# Mutating a nanobody against a DUF1330 protein

The target is a DUF1330 domain-containing protein from Pseudomonadota.

Target sequence: MHLIEILLPLRDADGEAFPAEYYDDLAQHLTDKFGGVTSFLRAPAEGRWHGGGATQREDIAVMEVMARSFDREWWAALKNELTAKFRQEELIVRCQMVELL

Starting nanobody, numbered sequentially along the chain: QVQLQESGGGLVQAGGSLRLSCAASGRTSDIDAMGWFRQAPGKEREFVTAISVITGITNYADSVKGRFTISRDNAKNTAYLQMNSLKPEDTAVYYCAGSDGLKTDDEKDYDYWGQGTQVTVSS

The two are predicted to dock like this:
Amino acid sequence: MHLIEILLPLRDADGEAFPAEYYDDLAQHLTDKFGGVTSFLRAPAEGRWHGGGATQREDIAVMEVMARSFDREWWAALKNELTAKFRQEELIVRCQMVELL
Amino acid sequence: QVQLQESGGGLVQAGGSLRLSCAASGRTSDIDAMGWFRQAPGKEREFVTAISVITGITNYADSVKGRFTISRDNAKNTAYLQMNSLKPEDTAVYYCAGSDGLKTDDEKDYDYWGQGTQVTVSS
């Protein structure tokens, strides 16, 4: 099984939230295509160091898809479309092999 | 399997407007993009426009930019082509196409095709 993670920003460079339908439409399509998607908010990593205060926080949405196969070209094309839609330089889409027990 | 059904073709005066519809049925989850192509008599079929079913991102041939708008109703699995400022050179059979991929500007990228609808623009 492949675990694919899509890391999506919640806000643009000006601090404005993206429309909720960006996330809902994507999740619905991934559900229809792969049979399910898990979405969750991930708090940014908090930097801890002896002399400092809190680092900037940047919440993200993470969508996880489990798939029996991994079509690299399809996922790369989706990554490019999402990068444009969310006005990013590059989004993170990552894949790892997992075993289901 | 996917079936595509075009509608909305007809005769229109130059400068006029027309709206085409393409309804998808069957295994529509196999469709990641929908597009429109057109073929005038004696010419090769050419790309007009496409929309990503996933993201809504659109692409247009240069000859139709600013005049044509593609949109989609996700609930109805239907793509629409609004054609404004029509010209006699827009006269063609318009084909709806569907792809199980996200590459959209070459007819070889499309797996499913409608039967076509005639658009005739008179001067």

All structures and outcomes here are computed predictions, and experiments might show different effects on binding.

## I54L and D100N

The starting nanobody is the initial reference, the best design so far against which a candidate is judged. Its I54, in CDR2, rests against target H29, W74 and L78, while D100, in CDR3, grazes target K33 and W74.

The pair brings a predicted gain and becomes the reference. L54 keeps the old contacts and also reaches target L26, while N100 only brushes K33. Leucine branches farther from the backbone than isoleucine, which may suit this hydrophobic patch between target helices, though the removal of charge at 100 could also contribute.

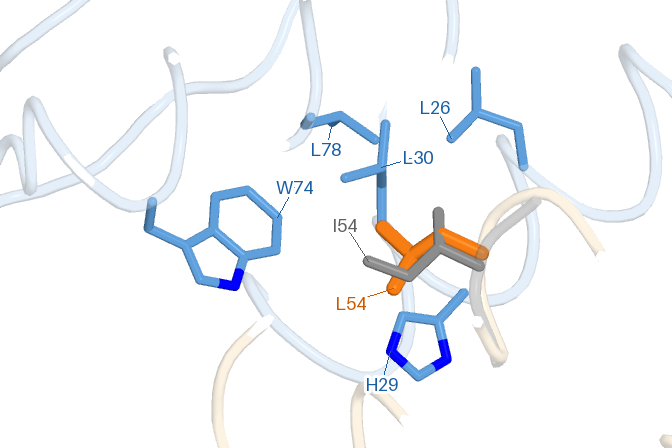
I54L near target L26, H29, L30, W74 and L78, with the old side chain in gray, the new one in orange and target residues in blue. Here and below, any dashes link polar atoms that lie close in one sampled model; only those that persist from model to model count as bonds in the text.

## S29E and I31K

Both mutations add charge to CDR1, where binder S29 lies against target D32 and binder I31 lightly touches target H29.

The predicted loss is large. E29 and K31 keep the same neighbors, and a salt bridge appears between framework R72 and target D25. Placing a glutamate beside the target's aspartate may cost more than that bridge returns, but the lysine could share the blame.

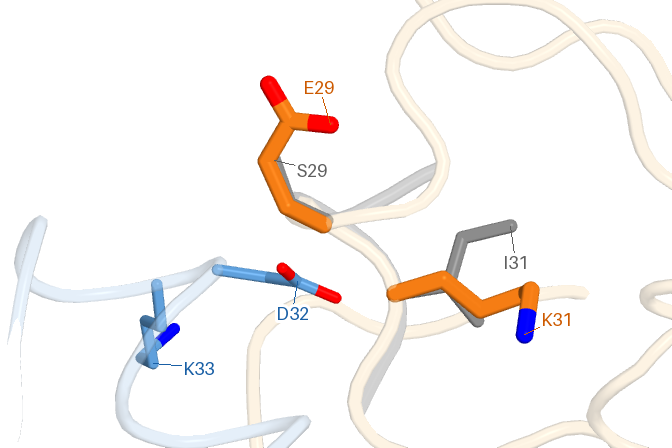
S29E and I31K, with target D32 and K33.

## D32N, N100L and L102R

Binder D32, in CDR1, hydrogen-bonds to target H29 and W74, leans on the W74 ring and forms a salt bridge with target K33. In CDR3, N100 grazes K33, and L102 sits against target W74, A77, L78 and E81.

This candidate suffers a large predicted loss, with no reliable placement on the target. Asparagine cannot form the salt bridge, and arginine brings charge to a mostly nonpolar patch. Either is a plausible cause, and N100L cannot be judged separately.

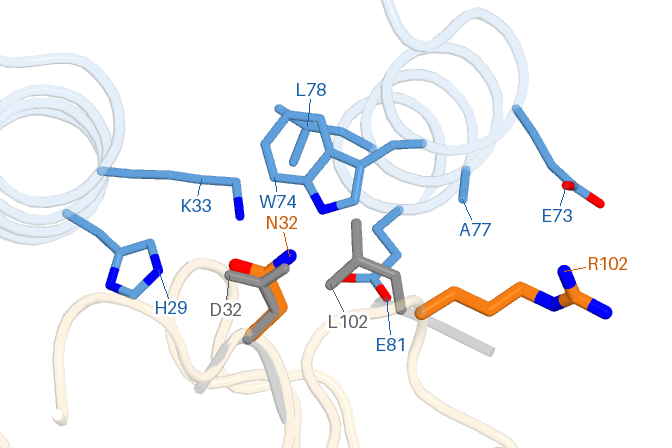
L102R and D32N laid onto the earlier design's pose, with target H29, K33, E73, W74, A77, L78 and E81.

## D32E and N100R

Here binder D32, the partner of target H29, K33 and W74, grows by one carbon. Binder N100, at the edge of K33, becomes positively charged.

The result is a predicted loss. E32 retains the salt bridge and the W74 interactions but drops the hydrogen bond to H29, and R100 finds no stable partner. Binder S29, V53 and L54 also lose contact with target D32, H29 and L26, respectively. The longer acid may nudge the loops out of place, or the arginine may be unwelcome near K33.

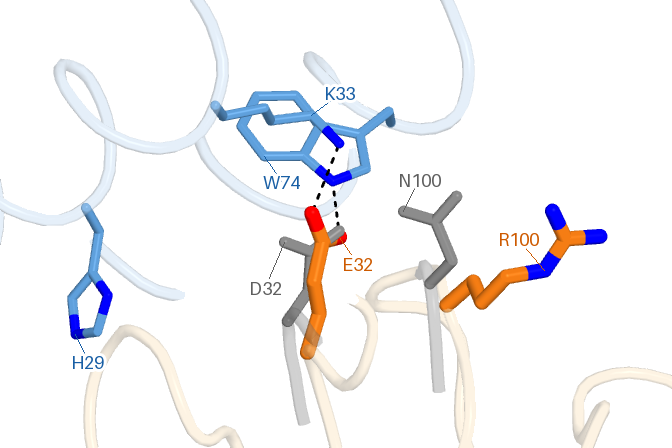
D32E and N100R, with target H29, K33 and W74.

## K103G

Binder K103, in CDR3, forms a salt bridge with target E73 in the starting design but has no persistent target contact in the reference. This mutation removes its side chain.

A large predicted loss follows. G103 makes no lasting contact either, so the contacts do not explain it. In this version of CDR3, the lysine might help through loop shape or through its positive charge near acidic target residues.

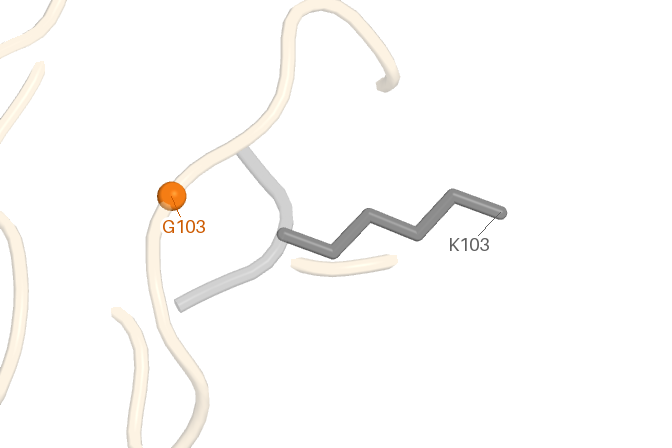
K103G, with the old binder laid onto the new pose and no target residue close enough to draw.

## D32E and L54F

This candidate lengthens binder D32, which bonds to target H29, K33 and W74. It also puts an aromatic ring in place of binder L54, nestled among target L26, H29, W74 and L78.

Together they produce a large predicted loss, and the binding pose becomes uncertain. Both positions meet H29 and W74, so enlarging them at once may crowd that surface. D32E does less harm alongside N100R, which casts suspicion on phenylalanine without isolating it.

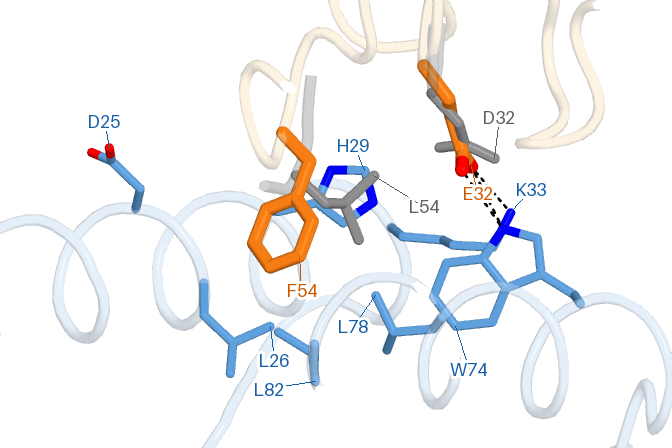
L54F and D32E, with target L26, H29, K33, W74 and L78 among the residues drawn.

## D32L, T55D and L102T

Binder T55, in CDR2, hydrogen-bonds to target E81, rests against E81 and L82, and has a backbone hydrogen bond with target K85. It changes along with binder D32, the partner of H29, K33 and W74, and binder L102, which covers W74, A77, L78 and E81.

The predicted loss is again large. The nanobody shifts, bringing L32 against target W74, A77 and L78, while T102 retains only A77. D55 sits close to the like charge of E81, and binder S52 loses its hydrogen bond to that glutamate. New CDR1 contacts, including a salt bridge from binder D30 to target K33, apparently cannot make up for the disrupted polar network.

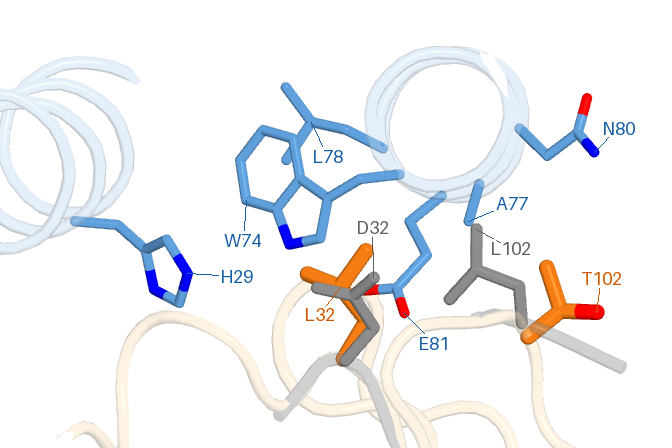
D32L and L102T, with the old binder laid onto the new pose and target H29, W74, A77, L78, N80 and E81 drawn.

## L54H

Histidine alone replaces binder L54, the leucine that meets target L26, H29, W74 and L78.

That single mutation causes a large predicted loss. H54 still touches H29, W74 and L78 but no longer reaches L26. Binder V53 gains a backbone hydrogen bond with H29, while binder D32 loses its bond to the same residue. A flat, polar ring probably fits this greasy patch less well than an aliphatic side chain.

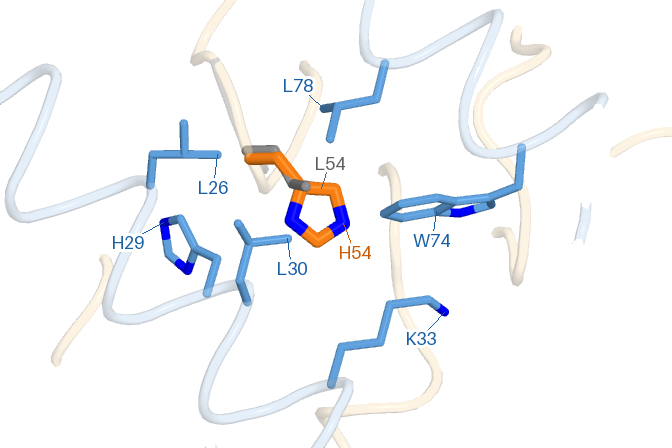
L54H, with target L26, H29, L30, K33, W74 and L78.

## D32N, T55V and I57T

Binder D32 pairs with target K33 and hydrogen-bonds to H29 and W74. In CDR2, T55 hydrogen-bonds to target E81, and I57 lies along target E81 and K85.

The combination gives a large predicted loss and no dependable pose. Valine resembles threonine in shape but lacks its hydroxyl, asparagine lacks aspartate's charge, and threonine offers less nonpolar surface than isoleucine. Each similar-looking replacement may therefore remove something useful.

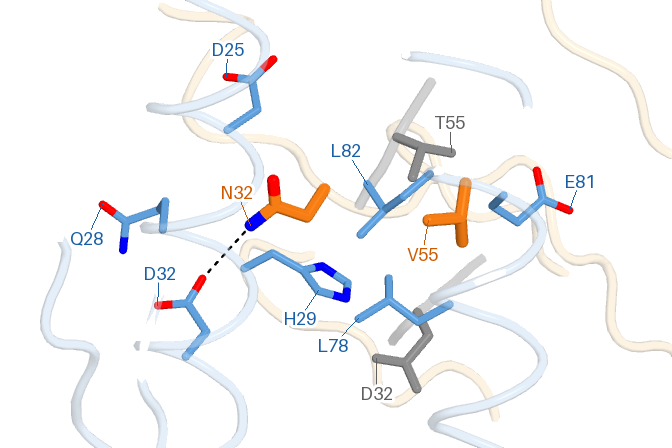
T55V and D32N, with target H29, D32, L78, E81 and L82 among the residues drawn.

## I31L, I57S and L102R

Binder I31 only skims target H29. Binder I57 rests on target E81 and K85, and L102 on target W74, A77, L78 and E81.

Here too the predicted loss is large, and the complex cannot be modelled with confidence. Two hydrophobic side chains on the same target helix become polar or charged, which probably weakens the packing. L102R recurs in a losing candidate, though still in company.

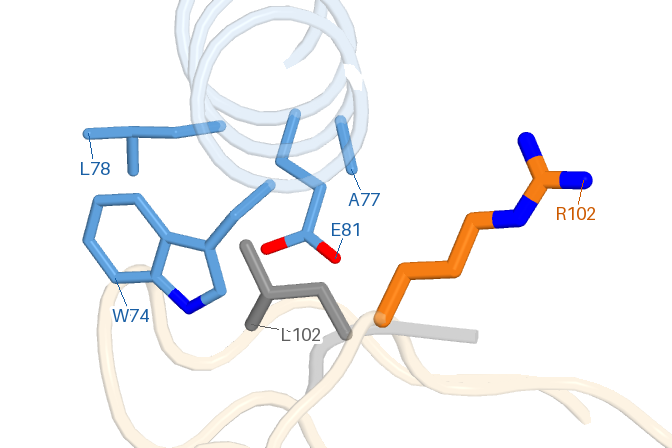
L102R, with target W74, A77, L78 and E81.

## T55I and G101V

Binder T55 contacts target E81, L82 and K85, while G101, in CDR3, just reaches target W74. Both become branched and hydrophobic.

A large predicted loss results, with no well-defined pose. Isoleucine, like valine before it, cannot give E81 a side-chain hydrogen bond. Valine at 101 may also restrict the backbone next to L102.

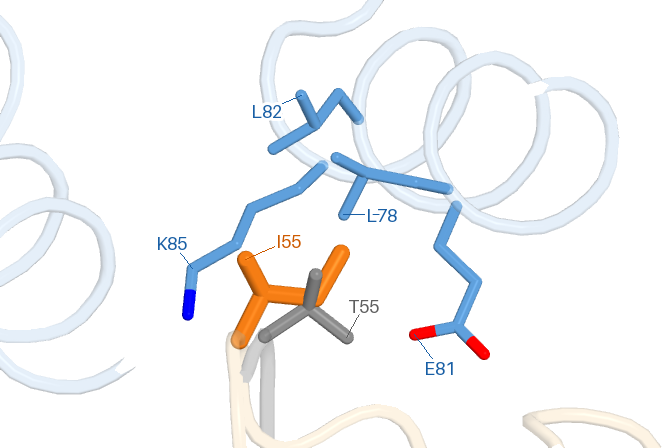
T55I, with target L78, E81, L82 and K85.

## V53L

Binder V53, in CDR2, leans against target H29. Leucine adds a carbon and moves the branch outward.

This yields a predicted gain, and the candidate becomes the reference. L53 touches H29 only lightly, while framework R72 forms a salt bridge with target D25. The benefit may come from a small adjustment in how the nanobody sits. That bridge also appears in the losing S29E and I31K candidate, so it is no guarantee of a gain.

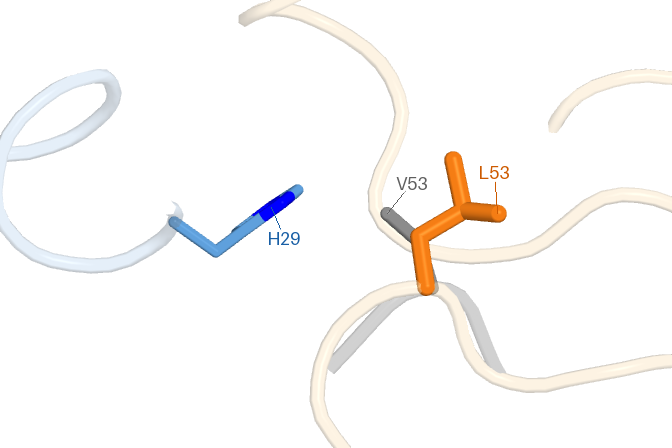
V53L beside target H29.

## L53N, G101R and L102I

In the new reference, binder L53 brushes target H29, G101 brushes target W74, and L102 lies against target A77, L78 and E81.

The three mutations add up to a large predicted loss. Yet R101 forms a salt bridge with target E73, I102 contacts W74, A77, L78 and E81, and N53 still grazes H29. Binder T55 does lose its packing against E81. The contacts explain little, although polarity at 53 or altered branching at 102 may outweigh the new bridge.

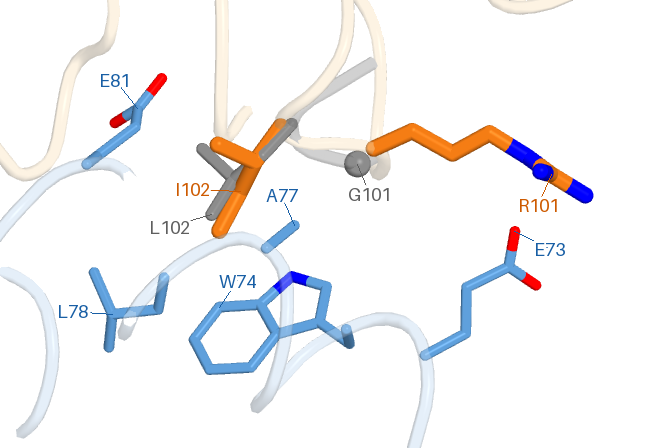
L102I and G101R, with target E73, W74, A77, L78 and E81.

## G101R, K103G and D111P

All three mutations fall in CDR3. Binder G101 grazes target W74, K103 grazes target E73, and D111 has no steady contact with the target.

The outcome is a predicted gain, and all three carry forward into the reference. R101 forms salt bridges with target D71 and E73 and lies against W74. G103 skims target E81, and P111 stays off the interface. Binder D32 now also presses against target K33, and binder L54 reaches target L30.

Arginine suits this site, with a charged tip for the acids and a long stem for the ring. It may take over the positive charge of K103, which would explain why K103G is tolerated here but costly alone. Proline may also shape the loop, and no mutation can take sole credit.

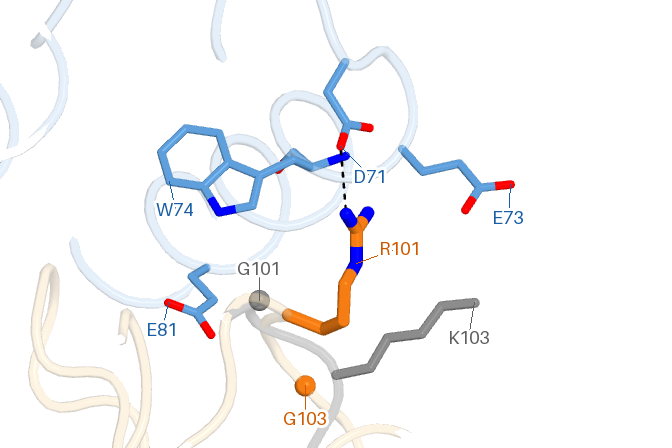
G101R and K103G, with target D71, E73, W74 and E81.

## I31L, R101K and L102W

Binder I31 now has a backbone hydrogen bond with target H29. R101 engages target D71, E73 and W74, and L102 covers target W74, A77, L78 and E81.

This set incurs a large predicted loss. L31 only grazes H29, K101 holds no steady contact, and W102 retains only E81. Binder D32, L53 and L54 lose packing too, although T55 gains some against target K85. Tryptophan may be too bulky for the leucine's place, and lysine lacks arginine's broad hydrogen-bonding tip.

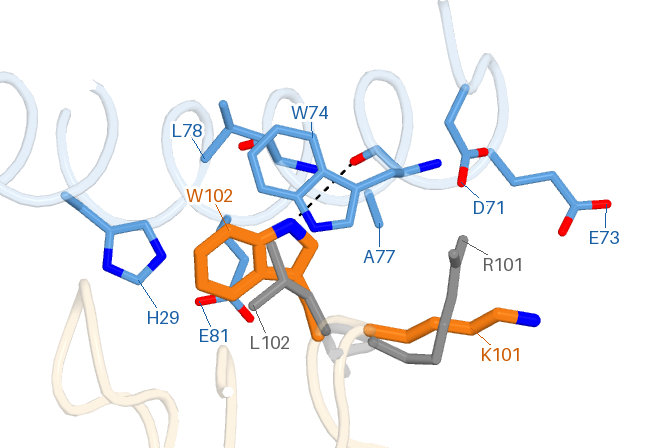
L102W and R101K, with target H29, D71, E73, W74, A77, L78 and E81.

## S29A

Binder S29 rests against target D32, and alanine removes just its hydroxyl.

Predicted binding is essentially unchanged, so the reference keeps its serine. A29 makes the same contact, suggesting that a small side chain is enough here.

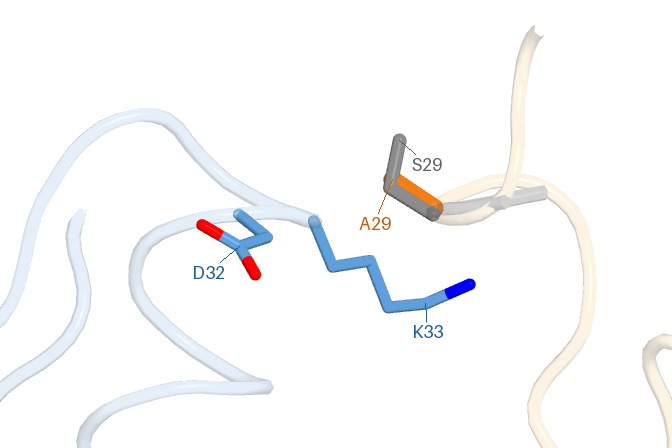
S29A, with target D32 and K33.

## R101N and G103H

Binder R101 bridges to target D71 and E73 and leans on W74, while G103 lightly touches target E81.

Replacing them leads to a predicted loss. Neither N101 nor H103 holds a target contact, and binder D32 and L54 lose their packing against target K33 and L30, respectively. Short, neutral asparagine cannot reproduce the salt bridges, a likely cause, though histidine may also disturb the loop.

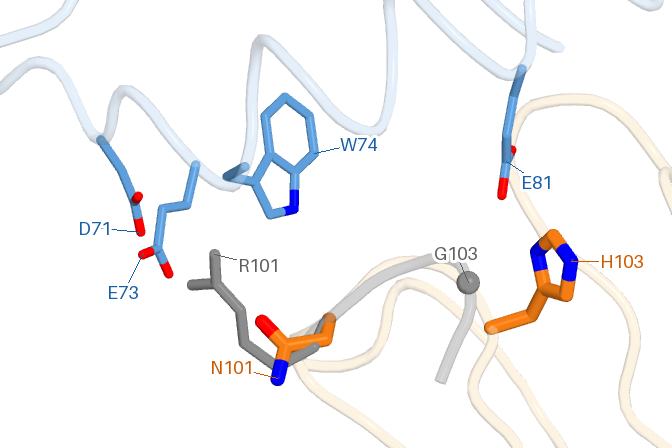
R101N and G103H, with target D71, E73, W74 and E81.

## What this target favors in a binder

The best design carries V53L, I54L, D100N, G101R, K103G and D111P. It shows a large predicted gain over the start, with a confidently modelled interface.

Final nanobody: QVQLQESGGGLVQAGGSLRLSCAASGRTSDIDAMGWFRQAPGKEREFVTAISLLTGITNYADSVKGRFTISRDNAKNTAYLQMNSLKPEDTAVYYCAGSNRLGTDDEKDYPYWGQGTQVTVSS

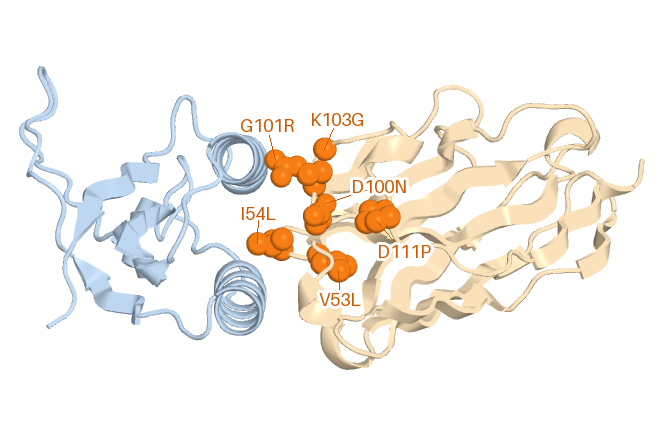
The whole final complex, with the target in pale blue, the binder in pale orange and side chains that differ from the start as orange spheres.

The predictions favor aliphatic side chains over the target's hydrophobic helical surface. Binder L54 fits among target L26, H29, L30, W74 and L78, and binder L102 covers W74, A77, L78 and E81. Binder L53 and I57 flank them, against target H29 and against E81 and K85, respectively.

Around this core, the predictions favor closely matched polar groups. Binder D32 supplies a short acid for target H29, K33 and W74, and binder S52 and T55 offer hydroxyls to target E81. Binder R101 meets target D71 and E73, while framework R72 pairs with target D25. At binder position 29, serine and alanine serve about equally.

The predictions discourage histidine at 54 and removing K103 on its own. On the weaker evidence of combined mutations, they also discourage aromatic bulk at 54 or 102, charge at 102, any tested replacement of binder D32, T55 or R101, and acids placed beside target D32 or E81.